# Substitutions at the interface of a minibinder with a bacterial HPr-rel-A system PqqD family protein

Target sequence: MSKLNSLAISDNGFIFKPSTGESFTTNDLGLVIINLLKEGKSNEEIISAITEEFEVDAITAERDLYDYLDFLRTEKMID

Starting minibinder, 90 residues: SNSLAEEEAEELLEEYAGILRENFPGNEAVEESIEVLKRVARSEYAEELAKELKEGLAEYRERKKRDESRHLIFPLTKVSEIIEEFLAEQ

This is the structural model for those sequences.
């Protein structure tokens, strides 16, 4: 969580990690995920938001969220 | 040195910096990273930096053109190792 606050995130889906100088791009769904994570929302709350905004089922939303979290952990952007 | 690799790295870095500044106007950490990368572009790591920036920018332009909405997140530039190696040599 504290590592998320150090990231710079743009409305265009750019993410900049100051500690490494690396940048990433994310799509609209990913932008919703990372912004809700920064707000401290639970996985269940994020899954609900994805299903509402993108008209996907909960199973798909959960898979997408967990894939995103795994990427963030691998890149040392969360614990 | 006045190498073609340094000229190419500087040119690609200007393009990358332009993207970062457009998305993060006035961000001090972004500007600090760009300044470090300028030093890398003038070092023995210039060719390696140019390669990574060229590949990352080409992939960025290709994905932006196709609107690859199914990709949740992916790296744009893979410069951390180059920066770490450069800084270790200072």
């Amino acid at each position: 969580m504290s590592k998320l606050n150090s990231l710079a995130i743009s409305d265009n889906g750019f993410i900049f990690k100051p500690s490494t100088g690396e940048s990433f791009t994310t799509n609209d769904l990913g932008l919703v995920i990372i912004n809700l994570l920064k707000e401290g929302k639970s996985n269940e709350e994020i899954i609900s938001a994805i299903t509402e905004e993108f008209e996907v089922d909960a199973i798909t939303a959960e898979r997408d969220l967990y894939d995103y979290l795994d990427f963030l952990r691998t890149e040392k952007m969360i614990d | 040195s006045n190498s073609l690799a340094e000229e190419e790295a500087e040119e690609l870095l200007e393009e990358y910096a332009g993207i970062l500044r457009e998305n993060f106007p006035g961000n001090e950490a972004v500007e600090e990273s760009i300044e470090v990368l300028k030093r890398v572009a003038r070092s023995e790591y210039a060719e390696e930096l140019a390669k990574e920036l060229k590949e990352g920018l080409a992939e960025y332009r290709e994905r932006k053109k196709r609107d690859e909405s199914r990709h949740l997140i992916f790296p744009l530039t893979k410069v951390s190792e180059i920066i770490e190696e450069f800084l270790a040599e200072q």

The site centres on the target's strands, which present Phe14, Phe16 and an edge running from Gly21 to Thr26. It is flanked by the target's Pro18–Thr20 loop and a helical surface bearing Tyr68 and Phe71. The binder pairs its own strand, residues 73–77, with that edge, while its first two helices and their connecting loop cover target Phe14 and Phe16.

All structures and changes in binding described here are computed, not measured. Each variant is compared with the template, the best design up to that point.

## The paired strand and neighbouring helices

The predicted grip of the Pro75→Ile variant on the target loosens sharply. In the template, this strand proline rests against target Phe24 and Phe71. The variant cannot be placed reliably, so a need for proline's compact ring is only an inference.

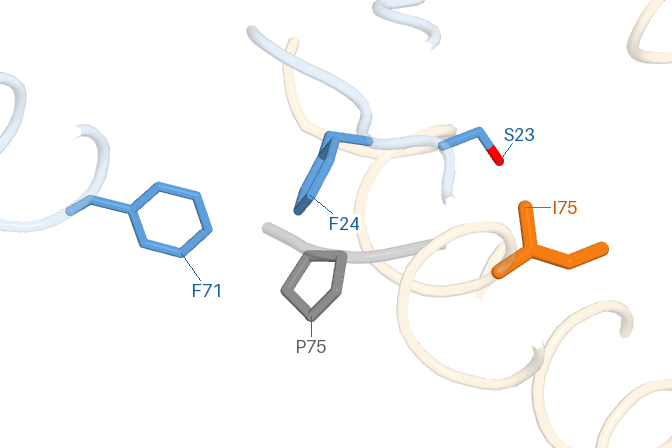
Pro75→Ile laid onto the template's pose, with the old side chain gray, the new one orange and target Ser23, Phe24 and Phe71 blue. In every panel, a dashed line is a polar contact in that particular model; only those that persist from model to model count as bonds in the text.

Introduced into the template, Ser33→Arg roughly preserves predicted binding. Arginine keeps this second-helix position against target Phe16 and adds hydrogen bonds to the backbone of target Pro18 and Ser19. The cost of ordering a long side chain may offset them, and serine stays.

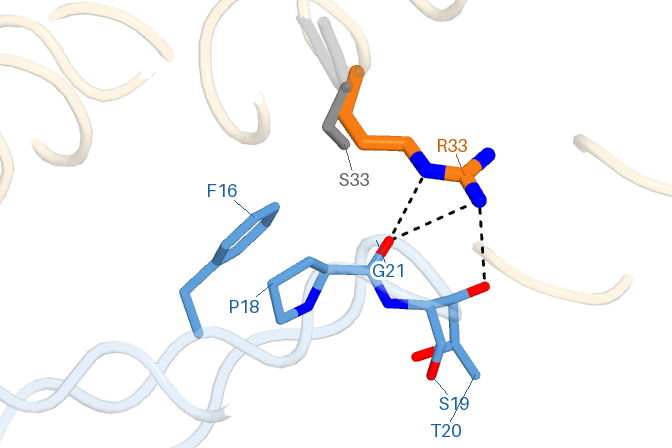
Ser33→Arg beside target Phe16 and Pro18 through Gly21.

The computed effect of Thr77→Gln is a large reduction in target engagement. Threonine pairs its backbone with target Ser23 and also hydrogen-bonds to it through its hydroxyl. The variant has no dependable pose, perhaps because flexible glutamine supports the strand less well than a β-branched residue.

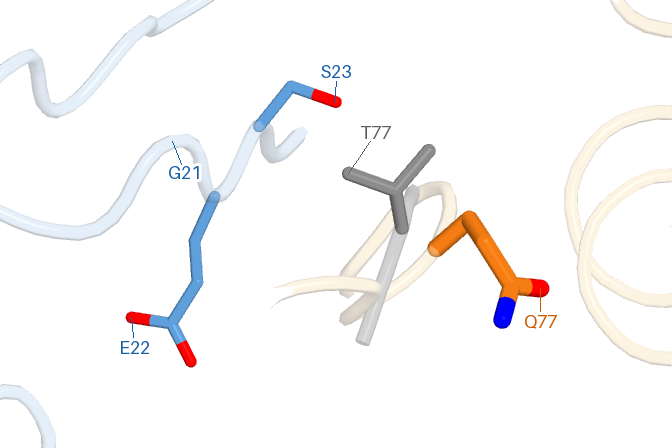
Thr77→Gln with target Gly21, Glu22 and Ser23.

With Leu76→Tyr, predicted affinity worsens. Tyrosine retains this strand position's backbone pairing with target Ser23 and its packing against Phe14 and Ser23, and also reaches target Phe24 and Thr25. The added contacts do not explain the loss, though the ring may crowd the site.

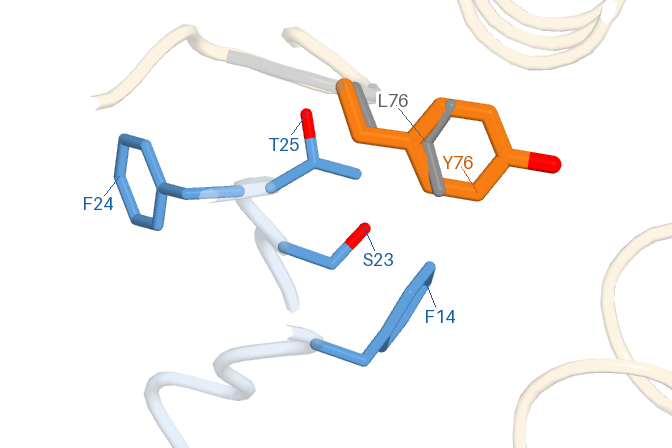
Leu76→Tyr with target Phe14, Ser23, Phe24 and Thr25.

Relative to the template, Leu20→Phe makes a poorer predicted binder. This first-helix leucine meets target Phe16, whereas phenylalanine also touches Phe14 and Ser23. Binder Phe24 and His71 lose contacts with target Ile15 and Asn27, respectively, suggesting that the extra bulk shifts the fit.

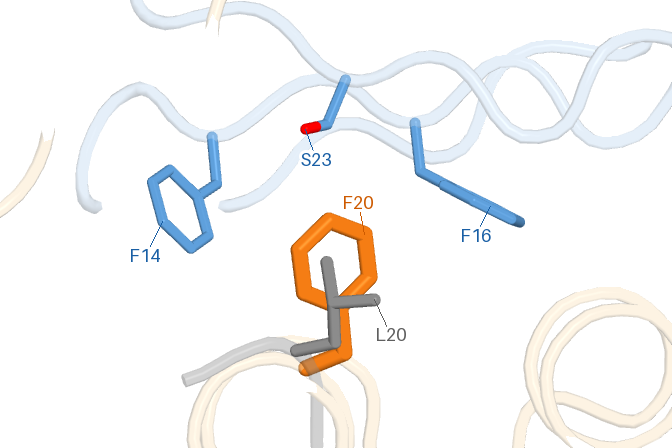
Leu20→Phe with target Phe14, Phe16 and Ser23.

The modelled grip of the Leu20→Gln, Asn23→Leu variant loosens greatly. In the template's first helix, Leu20 covers target Phe16, and Asn23 hydrogen-bonds to target Ser10 and Asn12. No reliable pose emerges, and either reversal of polarity could be responsible.

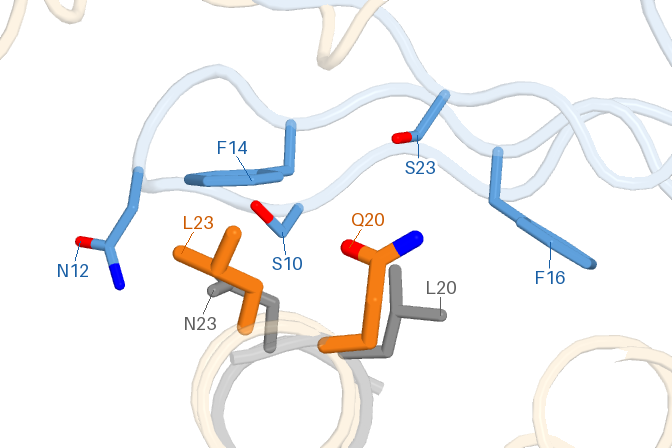
Leu20→Gln and Asn23→Leu laid onto the template's pose, near target Ser10, Asn12, Phe14 and Phe16.

## Along the target's strand edge

Built into the template, still the starting design, Thr77→Ile tightens predicted binding and is carried forward. Backbone pairing with target Ser23 survives without the hydroxyl's hydrogen bonds. Elsewhere, some packing is lost, but binder Tyr16 gains contact with target Phe16, and binder Ser33 with target Pro18. Given the glutamine result, β-branching appears more useful here than polarity.

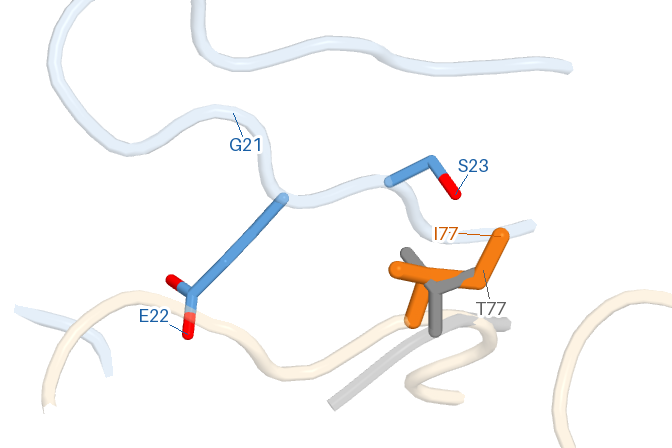
Thr77→Ile with target Gly21, Glu22 and Ser23.

Together, Phe74→Thr and Ser80→Gly improve computed engagement, and both join the template. Strand position 74 still pairs with target Thr25. In the fourth helix, Gly80 keeps a backbone hydrogen bond to target Glu22 but gives up serine's other contacts with Thr20 and Glu22. Binder Ile77 and Val79 gain packing, while binder Lys78 loses its salt bridge to target Glu75. Neither substitution can be credited alone.

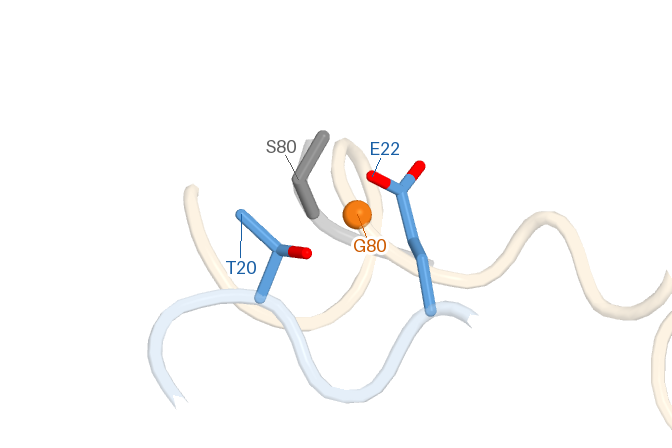
Ser80→Gly with target Thr20 and Glu22.

With His71→Gln and Pro75→Trp, predicted affinity falls steeply. Loop position 71 keeps its backbone hydrogen bond to target Asn27, but tryptophan holds only target Phe24, losing Phe71. Poor accommodation of a larger residue would agree with Pro75→Ile, although the two changes are not separated.

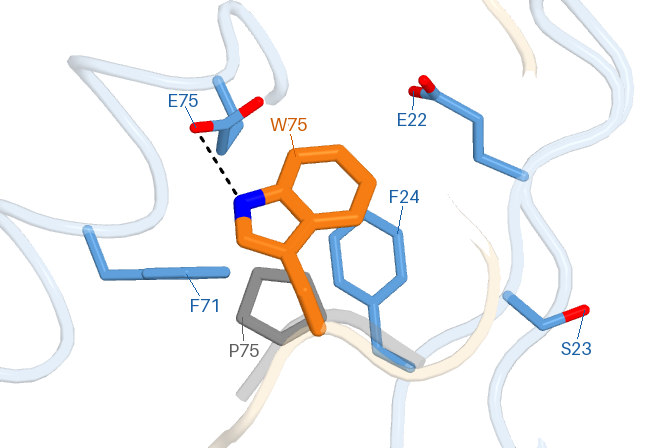
Pro75→Trp with target Glu22, Ser23, Phe24, Phe71 and Glu75.

## The aromatic surfaces

On the updated template, Leu20→Phe makes a much poorer predicted binder. Leucine now contacts target Phe14 and Phe16, and phenylalanine adds Ser23. Binder Tyr16 loses its packing against target Phe16 and its hydrogen bonds to Gly21 and Ser23, suggesting that the new ring displaces a useful neighbour.

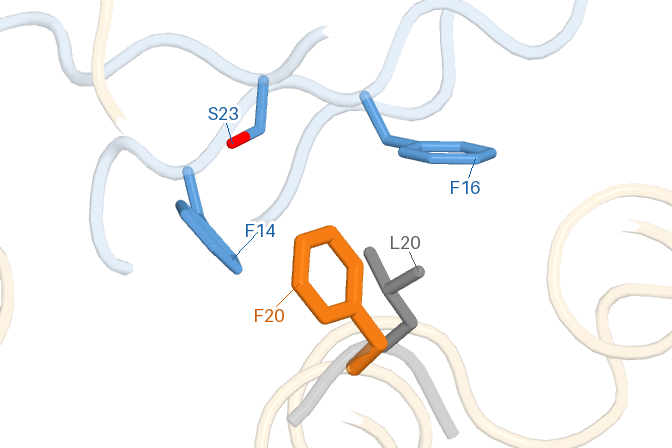
Leu20→Phe beside target Phe14, Phe16 and Ser23.

The expected grip of the Arg63→Lys, Ile73→Val variant loosens. Lysine in the third helix retains the hydrogen bond to target Thr25, and valine in the strand still meets target Thr26, Tyr68 and Phe71. These contacts offer no clear explanation, though valine may fill the space less completely.

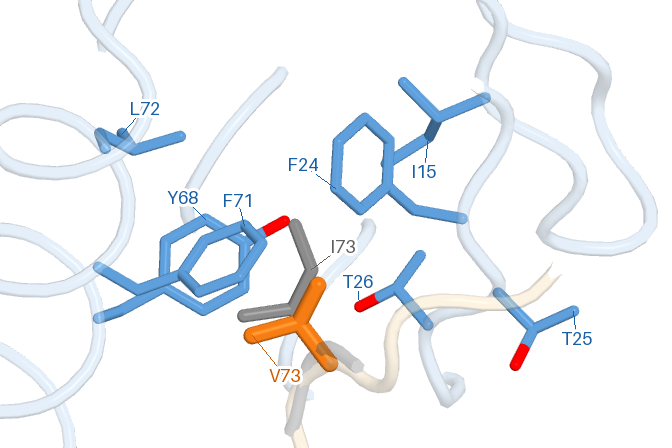
Ile73→Val amid target residues including Thr26, Tyr68 and Phe71.

Placed in the template, Phe24→Met weakens predicted binding. The binder's loop phenylalanine spans target Ala8, Ile9, Ser10, Phe14 and Phe16, while methionine misses Ile9 and Ser10. A broad, flat ring probably covers this surface better than a flexible chain.

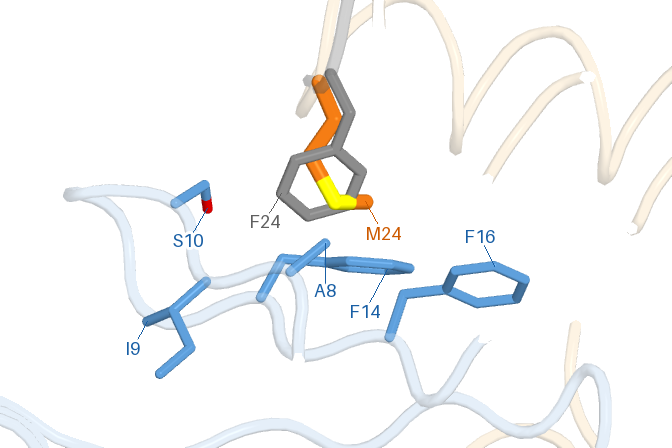
Binder Phe24→Met with target Ala8, Ile9, Ser10, Phe14 and Phe16.

The joint effect of Phe24→Ile and Arg63→Thr is reduced engagement in the model. Like methionine, isoleucine fails to reach target Ile9 and Ser10, and the short threonine loses arginine's hydrogen bond to target Thr25. Either loss could contribute.

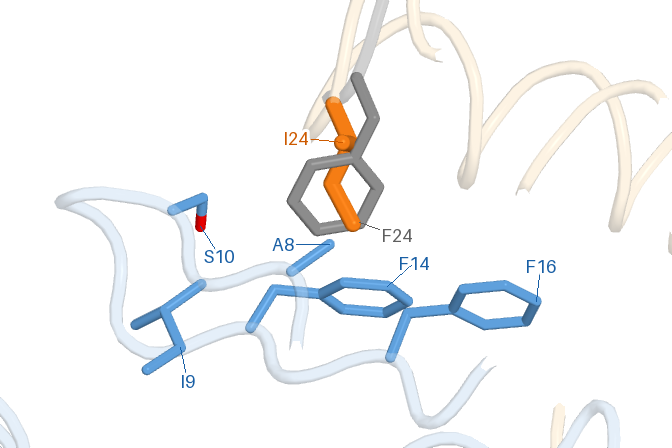
Binder Phe24→Ile with target Ala8, Ile9, Ser10, Phe14 and Phe16.

## The target's Pro18–Thr20 loop and adjoining strand

With Tyr16→His and Val79→Tyr, computed affinity worsens greatly. First-helix Tyr16 lies against target Phe16 and Ser23 and hydrogen-bonds to Ser23 and the Gly21 backbone, whereas histidine only grazes Ser23. In the fourth helix, Tyr79 gains a hydrogen bond to target Gly21 but loses valine's contact with Glu22. Losing Tyr16 is a plausible cause, though not an isolated one.

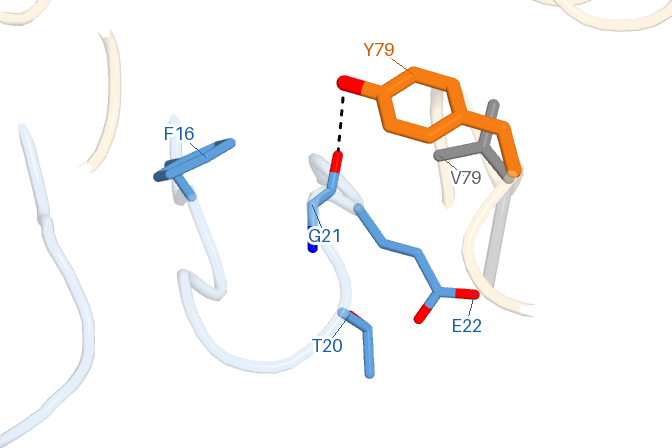
Val79→Tyr with target Phe16, Thr20, Gly21 and Glu22.

Relative to the template, Ile83→Val makes a better predicted binder and is retained. This fourth-helix isoleucine scarcely reaches target Thr20, yet the smaller valine packs against it. Removing a methylene may let the helix settle closer to the loop, even as binder Val79 and Gly80 lose contact with target Glu22.

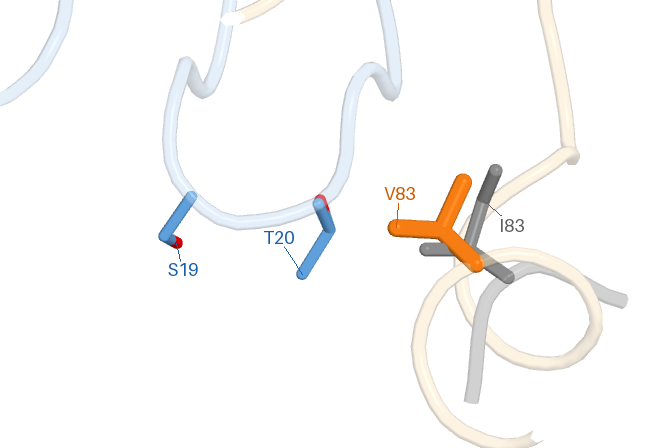
Ile83→Val with target Ser19 and Thr20.

The predicted grip of the Leu76→Thr variant neither tightens nor loosens appreciably, and leucine stays. Leucine by now touches target Phe14, Ser23, Phe24 and Thr25. Threonine keeps only the Phe24 contact and the backbone pairing with Ser23, so its preference for strands may compensate for reduced packing.

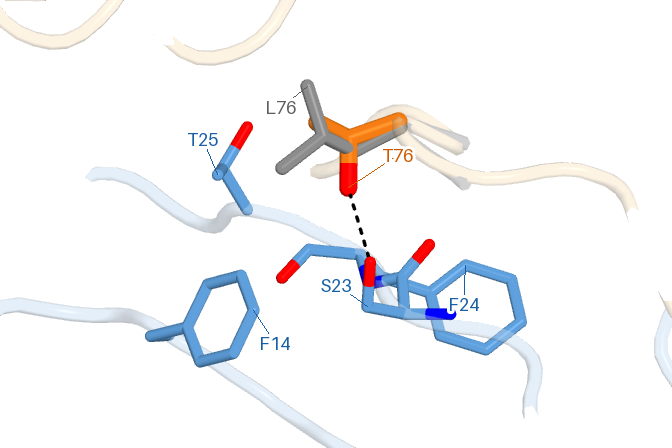
Leu76→Thr with target Phe14, Ser23, Phe24 and Thr25.

Introduced together, Ser69→Gln and Ile73→His loosen modelled binding. Loop position 69 loses a marginal contact with target Asn27. Histidine stays against target Tyr68 and Phe71, trading packing on Thr26 for a hydrogen bond to Asp67. Binder Leu72 loses its backbone pairing with target Asn27, and binder Pro75 leaves target Phe71, suggesting a less well seated strand.

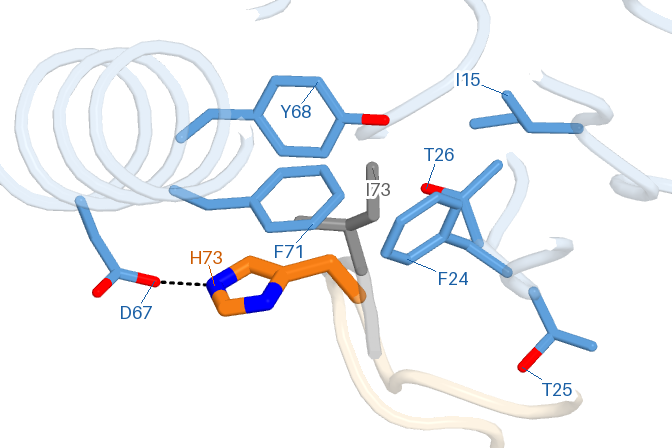
Ile73→His amid target residues including Thr26, Asp67, Tyr68 and Phe71.

The predicted effect of Tyr16→Thr with Leu76→Gln is a large drop in engagement. Glutamine keeps leucine's partners, but threonine makes no lasting target contact, forfeiting tyrosine's packing and hydrogen bonds. Binder Asn23 also loses its bond to target Asn12. This again points to Tyr16, although burying a polar glutamine could also be costly.

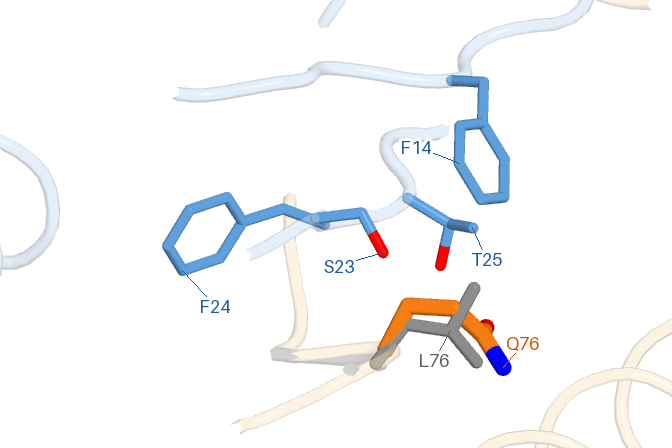
Leu76→Gln with target Phe14, Ser23, Phe24 and Thr25.

## The whole interface

The best design carries Phe74→Thr, Thr77→Ile, Ser80→Gly and Ile83→Val. Its predicted binding is far better than that of the starting design, and its interface is modelled with confidence.

Final sequence: SNSLAEEEAEELLEEYAGILRENFPGNEAVEESIEVLKRVARSEYAEELAKELKEGLAEYRERKKRDESRHLITPLIKVGEIVEEFLAEQ

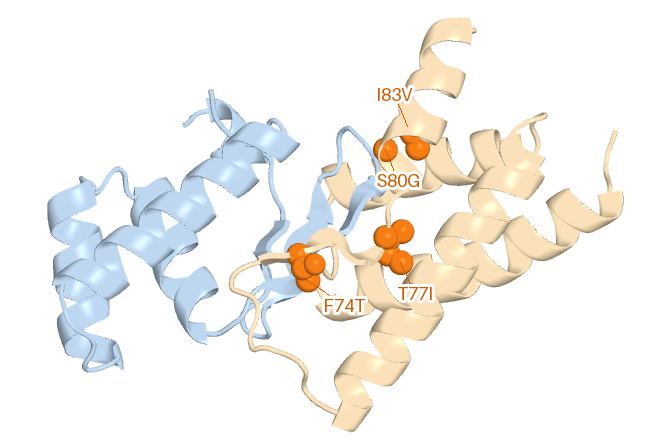
The final complex, with the target pale blue, the binder pale orange and side chains that differ from the start as orange spheres.

The predictions favor a binder whose residues 72–77 pair by backbone with target Ser23, Thr25 and Asn27. They favor isoleucine at 73 and compact proline at 75 against the target's aromatic residues, and a nonpolar, β-branched side chain at 77. Position 76 accepts leucine or threonine. The smaller valine is preferred at 83, beside target Thr20, while binder Thr74 and Gly80 are supported only as a pair.

Over target Phe14 and Phe16, the favored binder has leucine at 20 and phenylalanine at 24. It also keeps the hydrogen-bonding Tyr16 and Asn23, although evidence for these comes only from double substitutions. The predictions argue against aromatic bulk at 20 or 76, larger residues at 75, glutamine at 77 and loss of the ring at 24, even where a replacement touches more of the target.